Q: What is the target?

A: It is a bacterial NADP-dependent oxidoreductase domain-containing protein, possibly just one domain of it. The site combines an open strand edge with neighbouring helices and a loop.

Q: Here is the target sequence: MSNRMNKMNRREFIGGTMAATVAMATGTATAFADSGQQSKKKTVKDLPYNPRTHKAMPTRNLGKTGYQVGIFSLGGQATLEIKGKEKDSVDIINRAIDLGVNYIDTAAGYGNGVSEINIGRVLKDRRNEVFQTSKTADRTYDGSMQLLEKTLKQLQTDHLDLWQLHNVRTQDELDKIFSKDGALKALLKAREDGMVRFLGVRVFATEFRTNGRN

And here is the starting 63-residue minibinder: MLEKAYEYLDELAEAYYKFLRENGYPDDEEVDSDFIVFLTFYFKGKKVEIIMPISEIRRRRRR

Predicted starting complex, target first:
Amino acid sequence: MSNRMNKMNRREFIGGTMAATVAMATGTATAFADSGQQSKKKTVKDLPYNPRTHKAMPTRNLGKTGYQVGIFSLGGQATLEIKGKEKDSVDIINRAIDLGVNYIDTAAGYGNGVSEINIGRVLKDRRNEVFQTSKTADRTYDGSMQLLEKTLKQLQTDHLDLWQLHNVRTQDELDKIFSKDGALKALLKAREDGMVRFLGVRVFATEFRTNGRN
Amino acid sequence: MLEKAYEYLDELAEAYYKFLRENGYPDDEEVDSDFIVFLTFYFKGKKVEIIMPISEIRRRRRR
């Protein structure tokens, strides 16, 4: 049907929205003293599972979470954030999950919420098949909690698997995030309340060949 | 070469643990294992991400 369009264009489309490369740094001196008691069952949500991922692509452990994320992930920008492209977006998301994608990246700011809304149209029926993430760019407690509530409504789910501080670049941002009423407090509260399972921060290294004179 | 990125990670980890201490949060291995750092940088024009739990950054700071 489309040898001319062969899969490279679709891979670029999916890969182009997700520039995330999952590279596991070292490992994990993971000697847990896990007692195995049932005390943790009240706060732990089951991780999702896409049974197609293992046969479709290599996976990597996401940090120390135990979640085996496929090396190809679906990104929430590009088509998914475009207003008026709902059918295309839903088709793309369903197709990605069918092909074994098990991790969907998005953010509250993508398309002014359009990305989350389109993903939510699929998640209402397929939530347990994907590790669903989002991000807050708000550095305050109140703003981040407001964004989280909006995110959960738009994704049509009661929880995220991962909630991240978006694109932290500067010391001033760190100071605000880690202040008394900063966004870290929101992340910790959201985890405590069961609204998110894992927390994260996306940090940009500002220089690799900088002048370094100081 | 990535030294400035690691210095920034050190600042991040220090701020995180200071926040925990000052606000009465325990130094909780479970929470630290649930807190994931995505270090993003560009190498030869391509975006690269390194993914690690925040506890990994604390271990690297011990000298």
């Amino acid at each position: 049907m489309s040898n001319r369009m062969n899969k490279m264009n679709r891979r670029e489309f999916i890969g182009g929205t997700m520039a995330a490369t999952v590279a596991m740094a070292t490992g994990t001196a993971t000697a847990f003293a896990d007692s195995g008691q049932q005390s943790k069952k009240k706060t732990v949500k089951d991780l999702p599972y896409n049974p197609r991922t293992h046969k479709a692509m290599p996976t990597r452990n996401l940090g120390k979470t135990g979640y085996q994320v496929g090396i190809f992930s679906l990104g929430g920008q590009a088509t998914l954030e475009i207003k008026g492209k709902e059918k295309d977006s839903v088709d793309i998301i369903n197709r990605a999950i069918d092909l074994g994608v098990n991790y969907i990246d998005t953010a509250a700011g993508y398309g002014n919420g359009v990305s989350e809304i389109n993903i939510g149209r699929v998640l209402k029926d397929r939530r347990n098949e994907v590790f669903q993430t989002s991000k807050t760019a708000d550095r305050t407690y109140d703003g981040s909690m407001q964004l989280l509530e909006k995110t959960l409504k738009q994704l049509q789910t009661d929880h995220l698997d991962l909630w991240q501080l978006h694109n932290v670049r500067t010391q001033d941002e760190l100071d605000k995030i880690f202040s008394k009423d900063g966004a870290l407090k929101a992340l910790l509260k959201a985890r405590e309340d069961g609204m998110v399972r894992f927390l994260g921060v996306r940090v940009f290294a500002t220089e690799f060949r900088t002048n370094g004179r100081n | 070469m990535l030294e400035k990125a690691y210095e920034y990670l050190d600042e991040l980890a220090e701020a995180y643990y200071k926040f925990l201490r000052e606000n009465g949060y325990p130094d909780d291995e479970e929470v630290d294992s649930d807190f994931i750092v995505f270090l993003t940088f560009y190498f030869k024009g391509k975006k690269v991400e390194i993914i690690m739990p925040i506890s990994e950054i604390r271990r690297r700071r011990r000298r």

How do they meet?

A: The binder's first strand pairs with target L199 through A205, while its first helix rests against target F178, L184 and L188. All structures and effects here come from comparing computed models, not from measurements.

Q: The first trial is L2F/F35N/F38I. Binder L2 has no stable contact, but on the first strand F35 sits against target L184, L187 and V201, and F38 against L62, L162 and R202. True or false: this costs predicted binding?

A: True, and heavily, so the start remains the running best. The binder cannot be placed with confidence. Losing two aromatic anchors is a plausible cause, though no mutation is isolated.

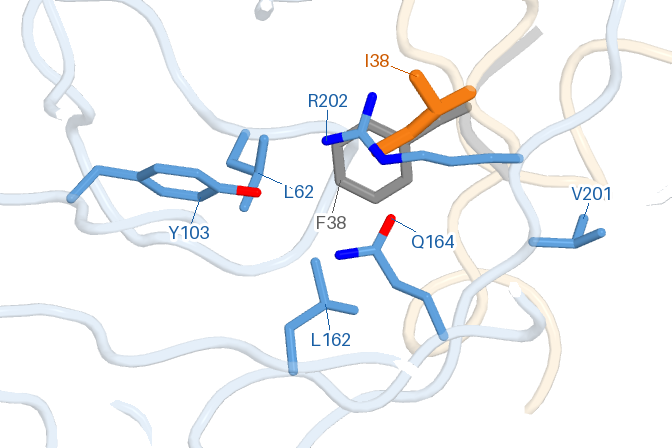
F38I near target L62, L162 and R202, with the old side chain gray, the new one orange and target residues blue. These views use one predicted model apiece and draw its polar contacts as dashes; a bond that most other predictions lack is treated as absent in the text.

Q: Binder L20, in the first helix, grazes target L188, and P53, in the second strand, rests on target K64. Your call on L20M/P53E: keep, cut or indifferent?

A: Cut; predicted binding worsens. M20 settles against L188 and E53 hydrogen-bonds to the K64 backbone, but the binder shifts and its D34 loses a salt bridge to target R197, perhaps outweighing those gains.

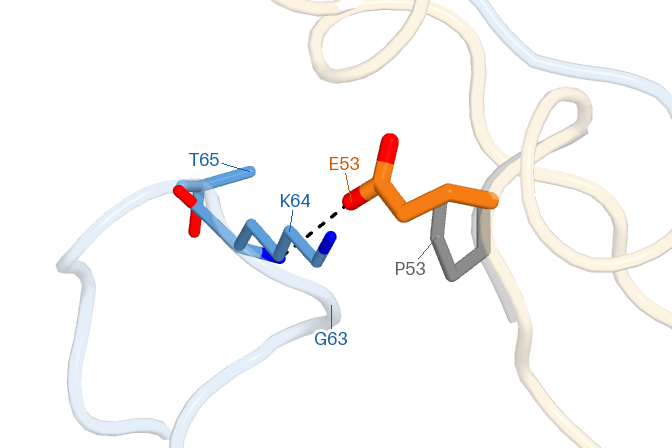
P53E beside target G63, K64 and T65.

Q: Binder helix residues K4 and E56 have no steady partners. Can K4R/E56A be regarded as beneficial?

A: No, it is predicted to be detrimental. R4 only brushes target R209. The shifted pose brings binder K47 near target R202, where like charges may repel.

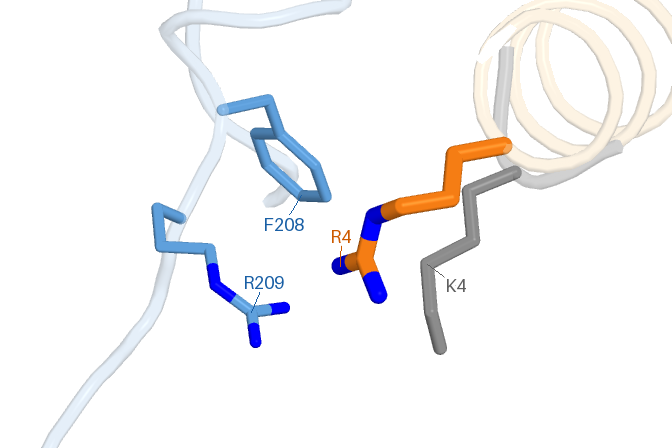
K4R near target F208 and R209, with the old binder overlaid on the new pose.

Q: Binder D34, in the second helix, forms salt bridges with target R191 and R197. Judge D34F: does binding drop?

A: Yes, it drops in the model. F34 keeps the backbone hydrogen bond to target L199 and lies against R191 and F198, but both salt bridges vanish. This basic patch seems to prefer a carboxylate to a ring.

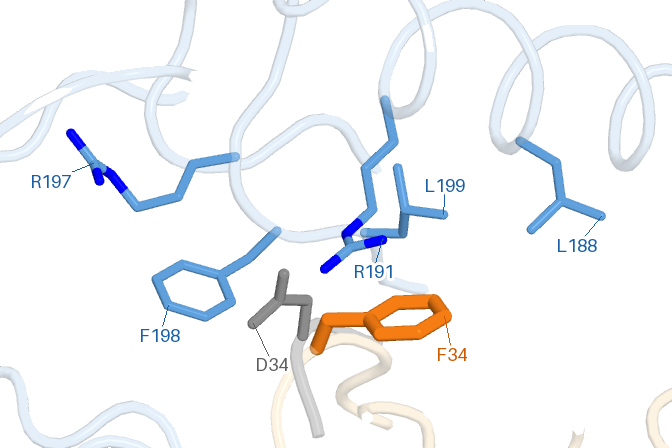
D34F among target R191, R197, F198 and L199.

Q: Binder A5 grazes target A205, while K47 and R60 make no lasting contact. True or false: A5L/K47T/R60E would cost some binding?

A: True, predicted binding is lost. The new side chains add no contacts, and binder F35 slips off target L187. The contacts offer no clear explanation.

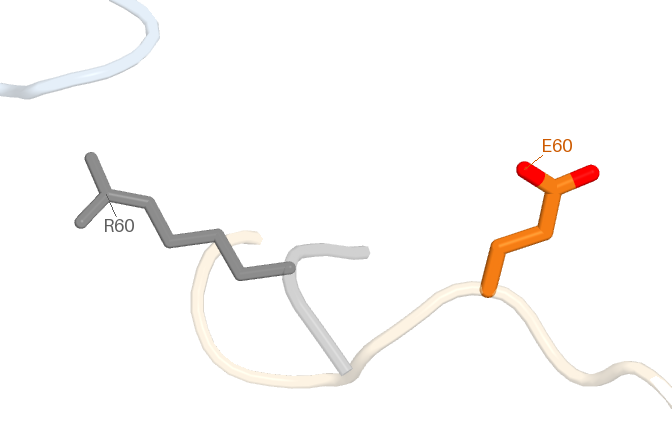
R60E, with the old binder overlaid on the new pose and no target residue close enough to draw.

Q: On the second strand, binder E49 forms a salt bridge with target R202. Is E49Q a keep, a cut or indifferent?

A: Indifferent; predicted binding is flat, and the start stays the running best. Q49 only skims target M18 and R202. New packing by binder L9 and L12 may offset the missing bridge.

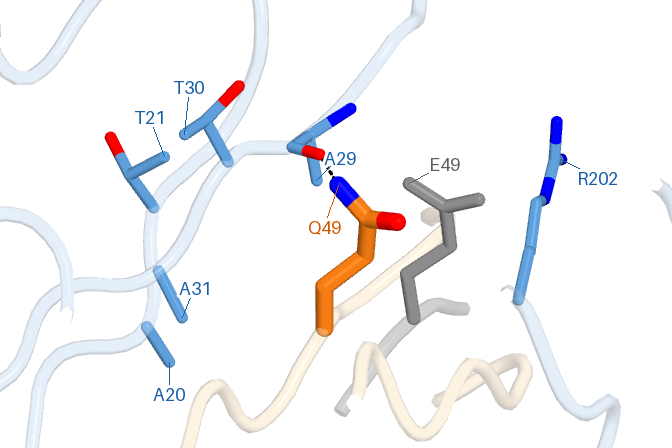
E49Q near target A20, T21 and R202.

Q: Binder A15, in the first helix, touches target F178. Would A15R benefit engagement?

A: Yes, it is predicted to help, and becomes the running best. R15 lies along target L174 and F178, hydrogen-bonds to Q171 and forms a salt bridge with D175. Arginine probably fits because its stem covers nonpolar surface while its tip reaches polar partners.

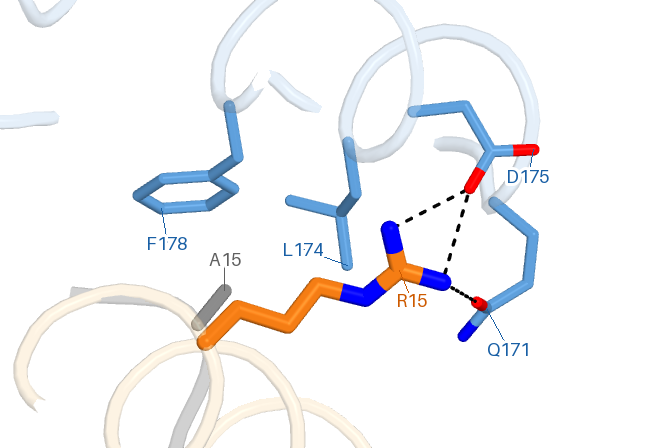
A15R beside target Q171, L174, D175 and F178.

Q: Binder R15 now holds those contacts, and L20 rests on target L188. Does binding drop with R15F/L20F?

A: Yes, predicted binding drops sharply. Both rings find packing, but the hydrogen bond to Q171 and the bridge to D175 disappear. Bulk seems a poor substitute for those polar links, although F20 may share the blame.

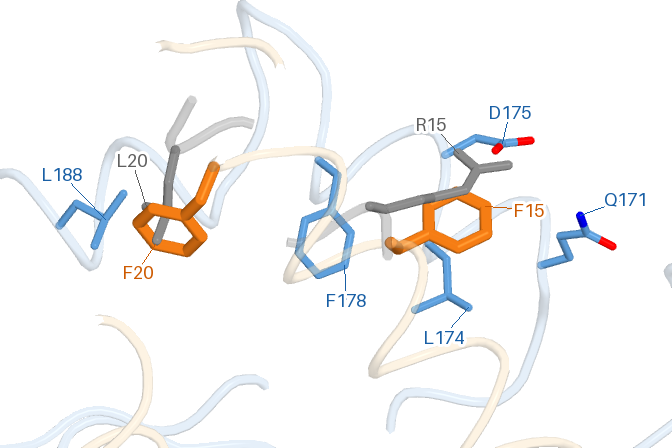
R15F/L20F near target Q171, D175, F178 and L188.

Q: Binder V31, in the second helix, brushes target R191, and V48, in the second strand, has no steady partner. True or false: V31N/V48K sacrifices binding?

A: False; it gains predicted binding and becomes the running best. N31 hydrogen-bonds to R191, K48 finds no stable contact, and binder E29 gains a salt bridge to target K64. These polar links may explain the gain, but neither mutation is tested alone.

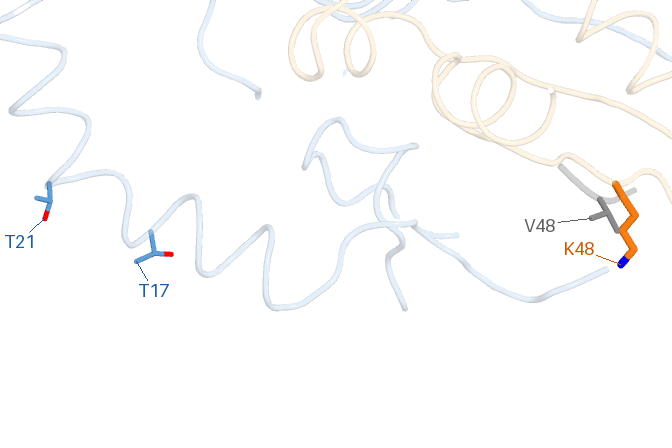
V48K near target T17 and T21.

Q: Binder L20 sits against target L188, and E56 has no regular contact. What is the call on L20V/E56K?

A: Cut; modelled binding worsens. The shorter V20 scarcely reaches L188, K56 stays unpaired, and binder Y8 loses its packing on target V168 through T170. Looser helix packing may be responsible.

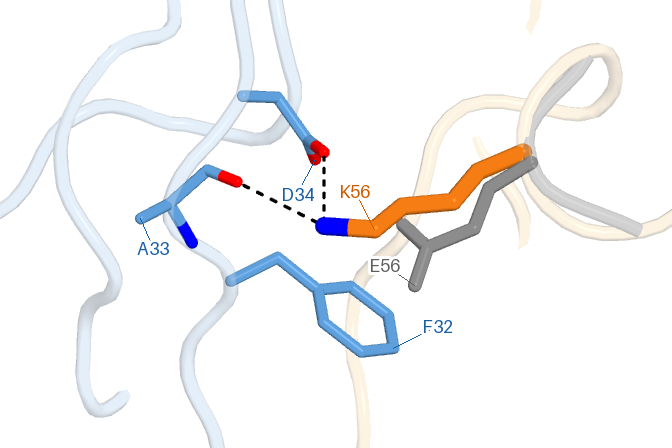
E56K near target F32, A33 and D34, with the old binder overlaid on the new pose.

Q: Binder Y8, in the first helix, contacts target V168 through T170, L174 and V203, and hydrogen-bonds to the T170 backbone. Can Y8L count as beneficial?

A: No, it is predicted to be inconsequential and is not carried forward. L8 nestles against target V203, A205 and F208, apparently trading one patch for a comparable one.

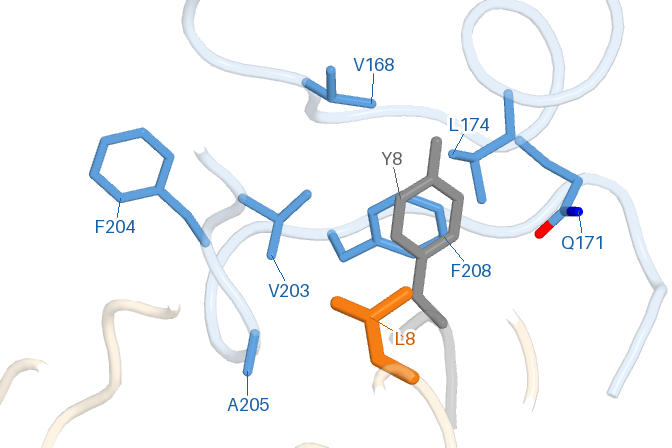
Y8L among target V168, V203, A205 and F208.

Q: Binder L12, in the first helix, touches target L174, F178 and V201, while strand residues Y42 and K47 lack steady partners. Judge L12I/Y42E/K47E: does binding fall?

A: No, predicted binding climbs, making this the running best. I12 meets target V203, E42 grazes T206, and E47 forms a salt bridge with target R11. The charge reversal may help, but its share cannot be separated from the others.

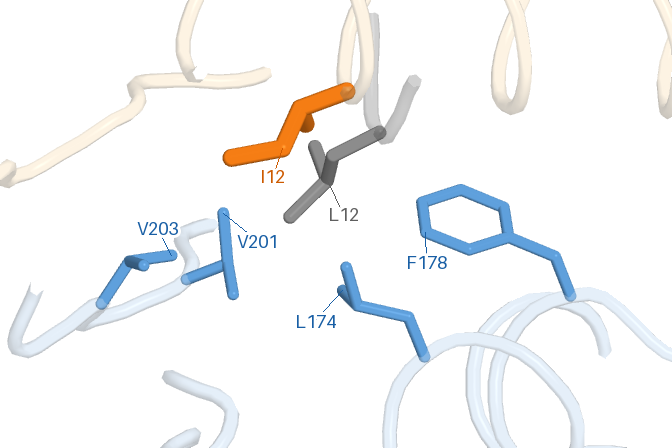
L12I among target L174, F178, V201 and V203.

Q: Binder loop residue D28 has no stable target contact. True or false: D28L would weaken binding?

A: True, the model loses binding. L28 finds no partner either, and although the pose moves, the contacts do not explain the loss.

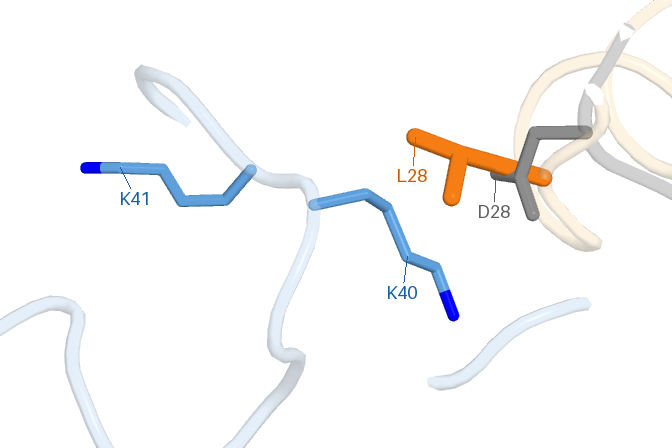
D28L near target K40 and K41.

Q: Binder I54, in the third helix, also lacks a steady contact. Keep, cut or indifferent for I54V?

A: Indifferent; computed binding is level, and I54 stays. Valine makes no lasting contact either, so one carbon fewer probably matters little.

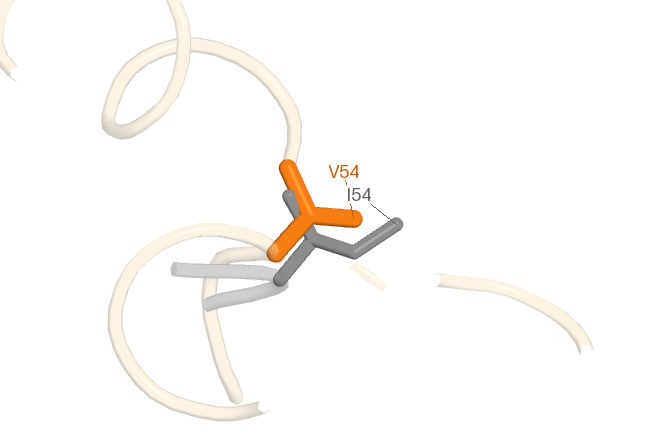
I54V, with no target residue close enough to draw.

Q: Binder Y8 now rests on target A205, F208 and R209, while F43 and K44, where the first strand ends, have no firm contacts. Is Y8L/F43E/K44N beneficial?

A: No, it makes little predicted difference, and the running best stands. L8 covers target V203, A205 and F208, while E43 and N44 stay free. Leucine again seems an adequate stand-in for tyrosine.

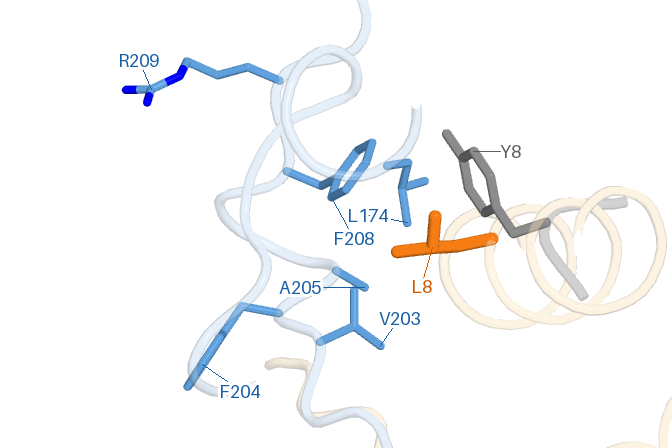
Y8L near target V203, A205, F208 and R209.

Q: Binder E11 hydrogen-bonds to target Q171, L20 grazes target L188, and F38 lies against target L62, L162 and R202. Does binding drop with E11R/L20V/F38I?

A: Yes, steeply in the prediction. The new arginine hardly reaches Q171, and V20 still only grazes L188. I38 keeps its backbone pairing but loses L62 and L162. Both trials containing F38I fare badly, suggesting the ring matters, though neither isolates it.

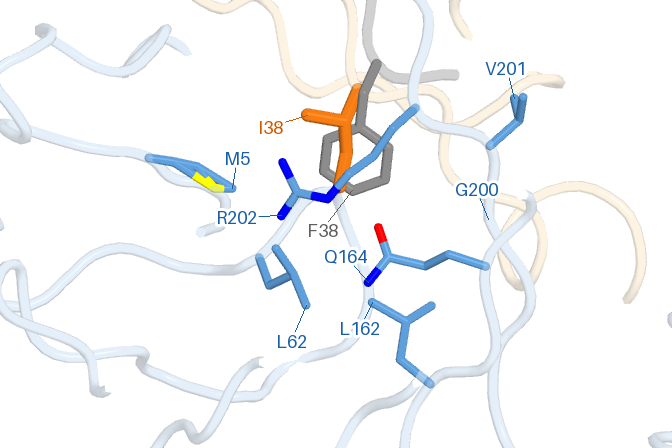
F38I among target L62, L162, V201 and R202.

Q: Which design is best overall?

A: The one carrying L12I/A15R/V31N/Y42E/K47E/V48K, predicted to bind far better than the start, with a confidently modelled interface. Its sequence is: MLEKAYEYLDEIAERYYKFLRENGYPDDEENDSDFIVFLTFEFKGKEKEIIMPISEIRRRRRR

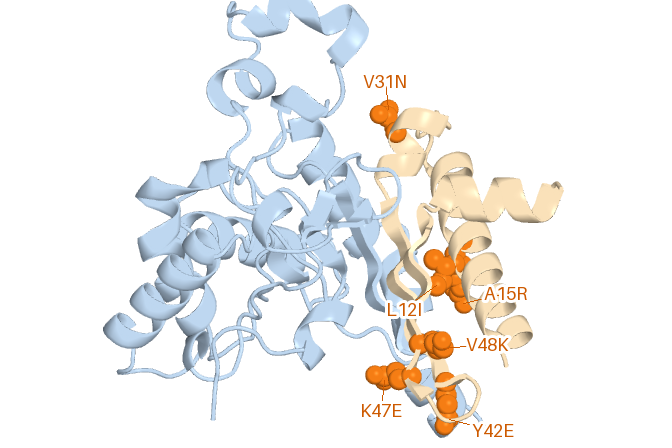
The final complex, with the target pale blue, the binder pale orange and the side chains changed from the start as orange spheres.

Q: What does this target want from a binder?

A: The predictions favor backbone pairing of binder residues 34 to 40 with target L199 through A205, supported by large hydrophobic side chains at binder F35 and F38. Binder Y16 and F19 cover the target helix around L184, and position 8 accepts tyrosine or leucine.

Around that core, they favor complementary charges. The clearest cases are binder R15 facing target D175 and binder D34 facing target R191. Binder E47 facing target R11 is supported only in combination, as is N31, whose hydrogen bond is absent from the final model. Position 49 tolerates glutamine.

They disfavor replacing R15 or D34 with phenylalanine, shrinking F35 or F38, and changing L20, although of these only D34F is tested alone. Even a residue without steady contacts, such as binder D28, can be costly to change.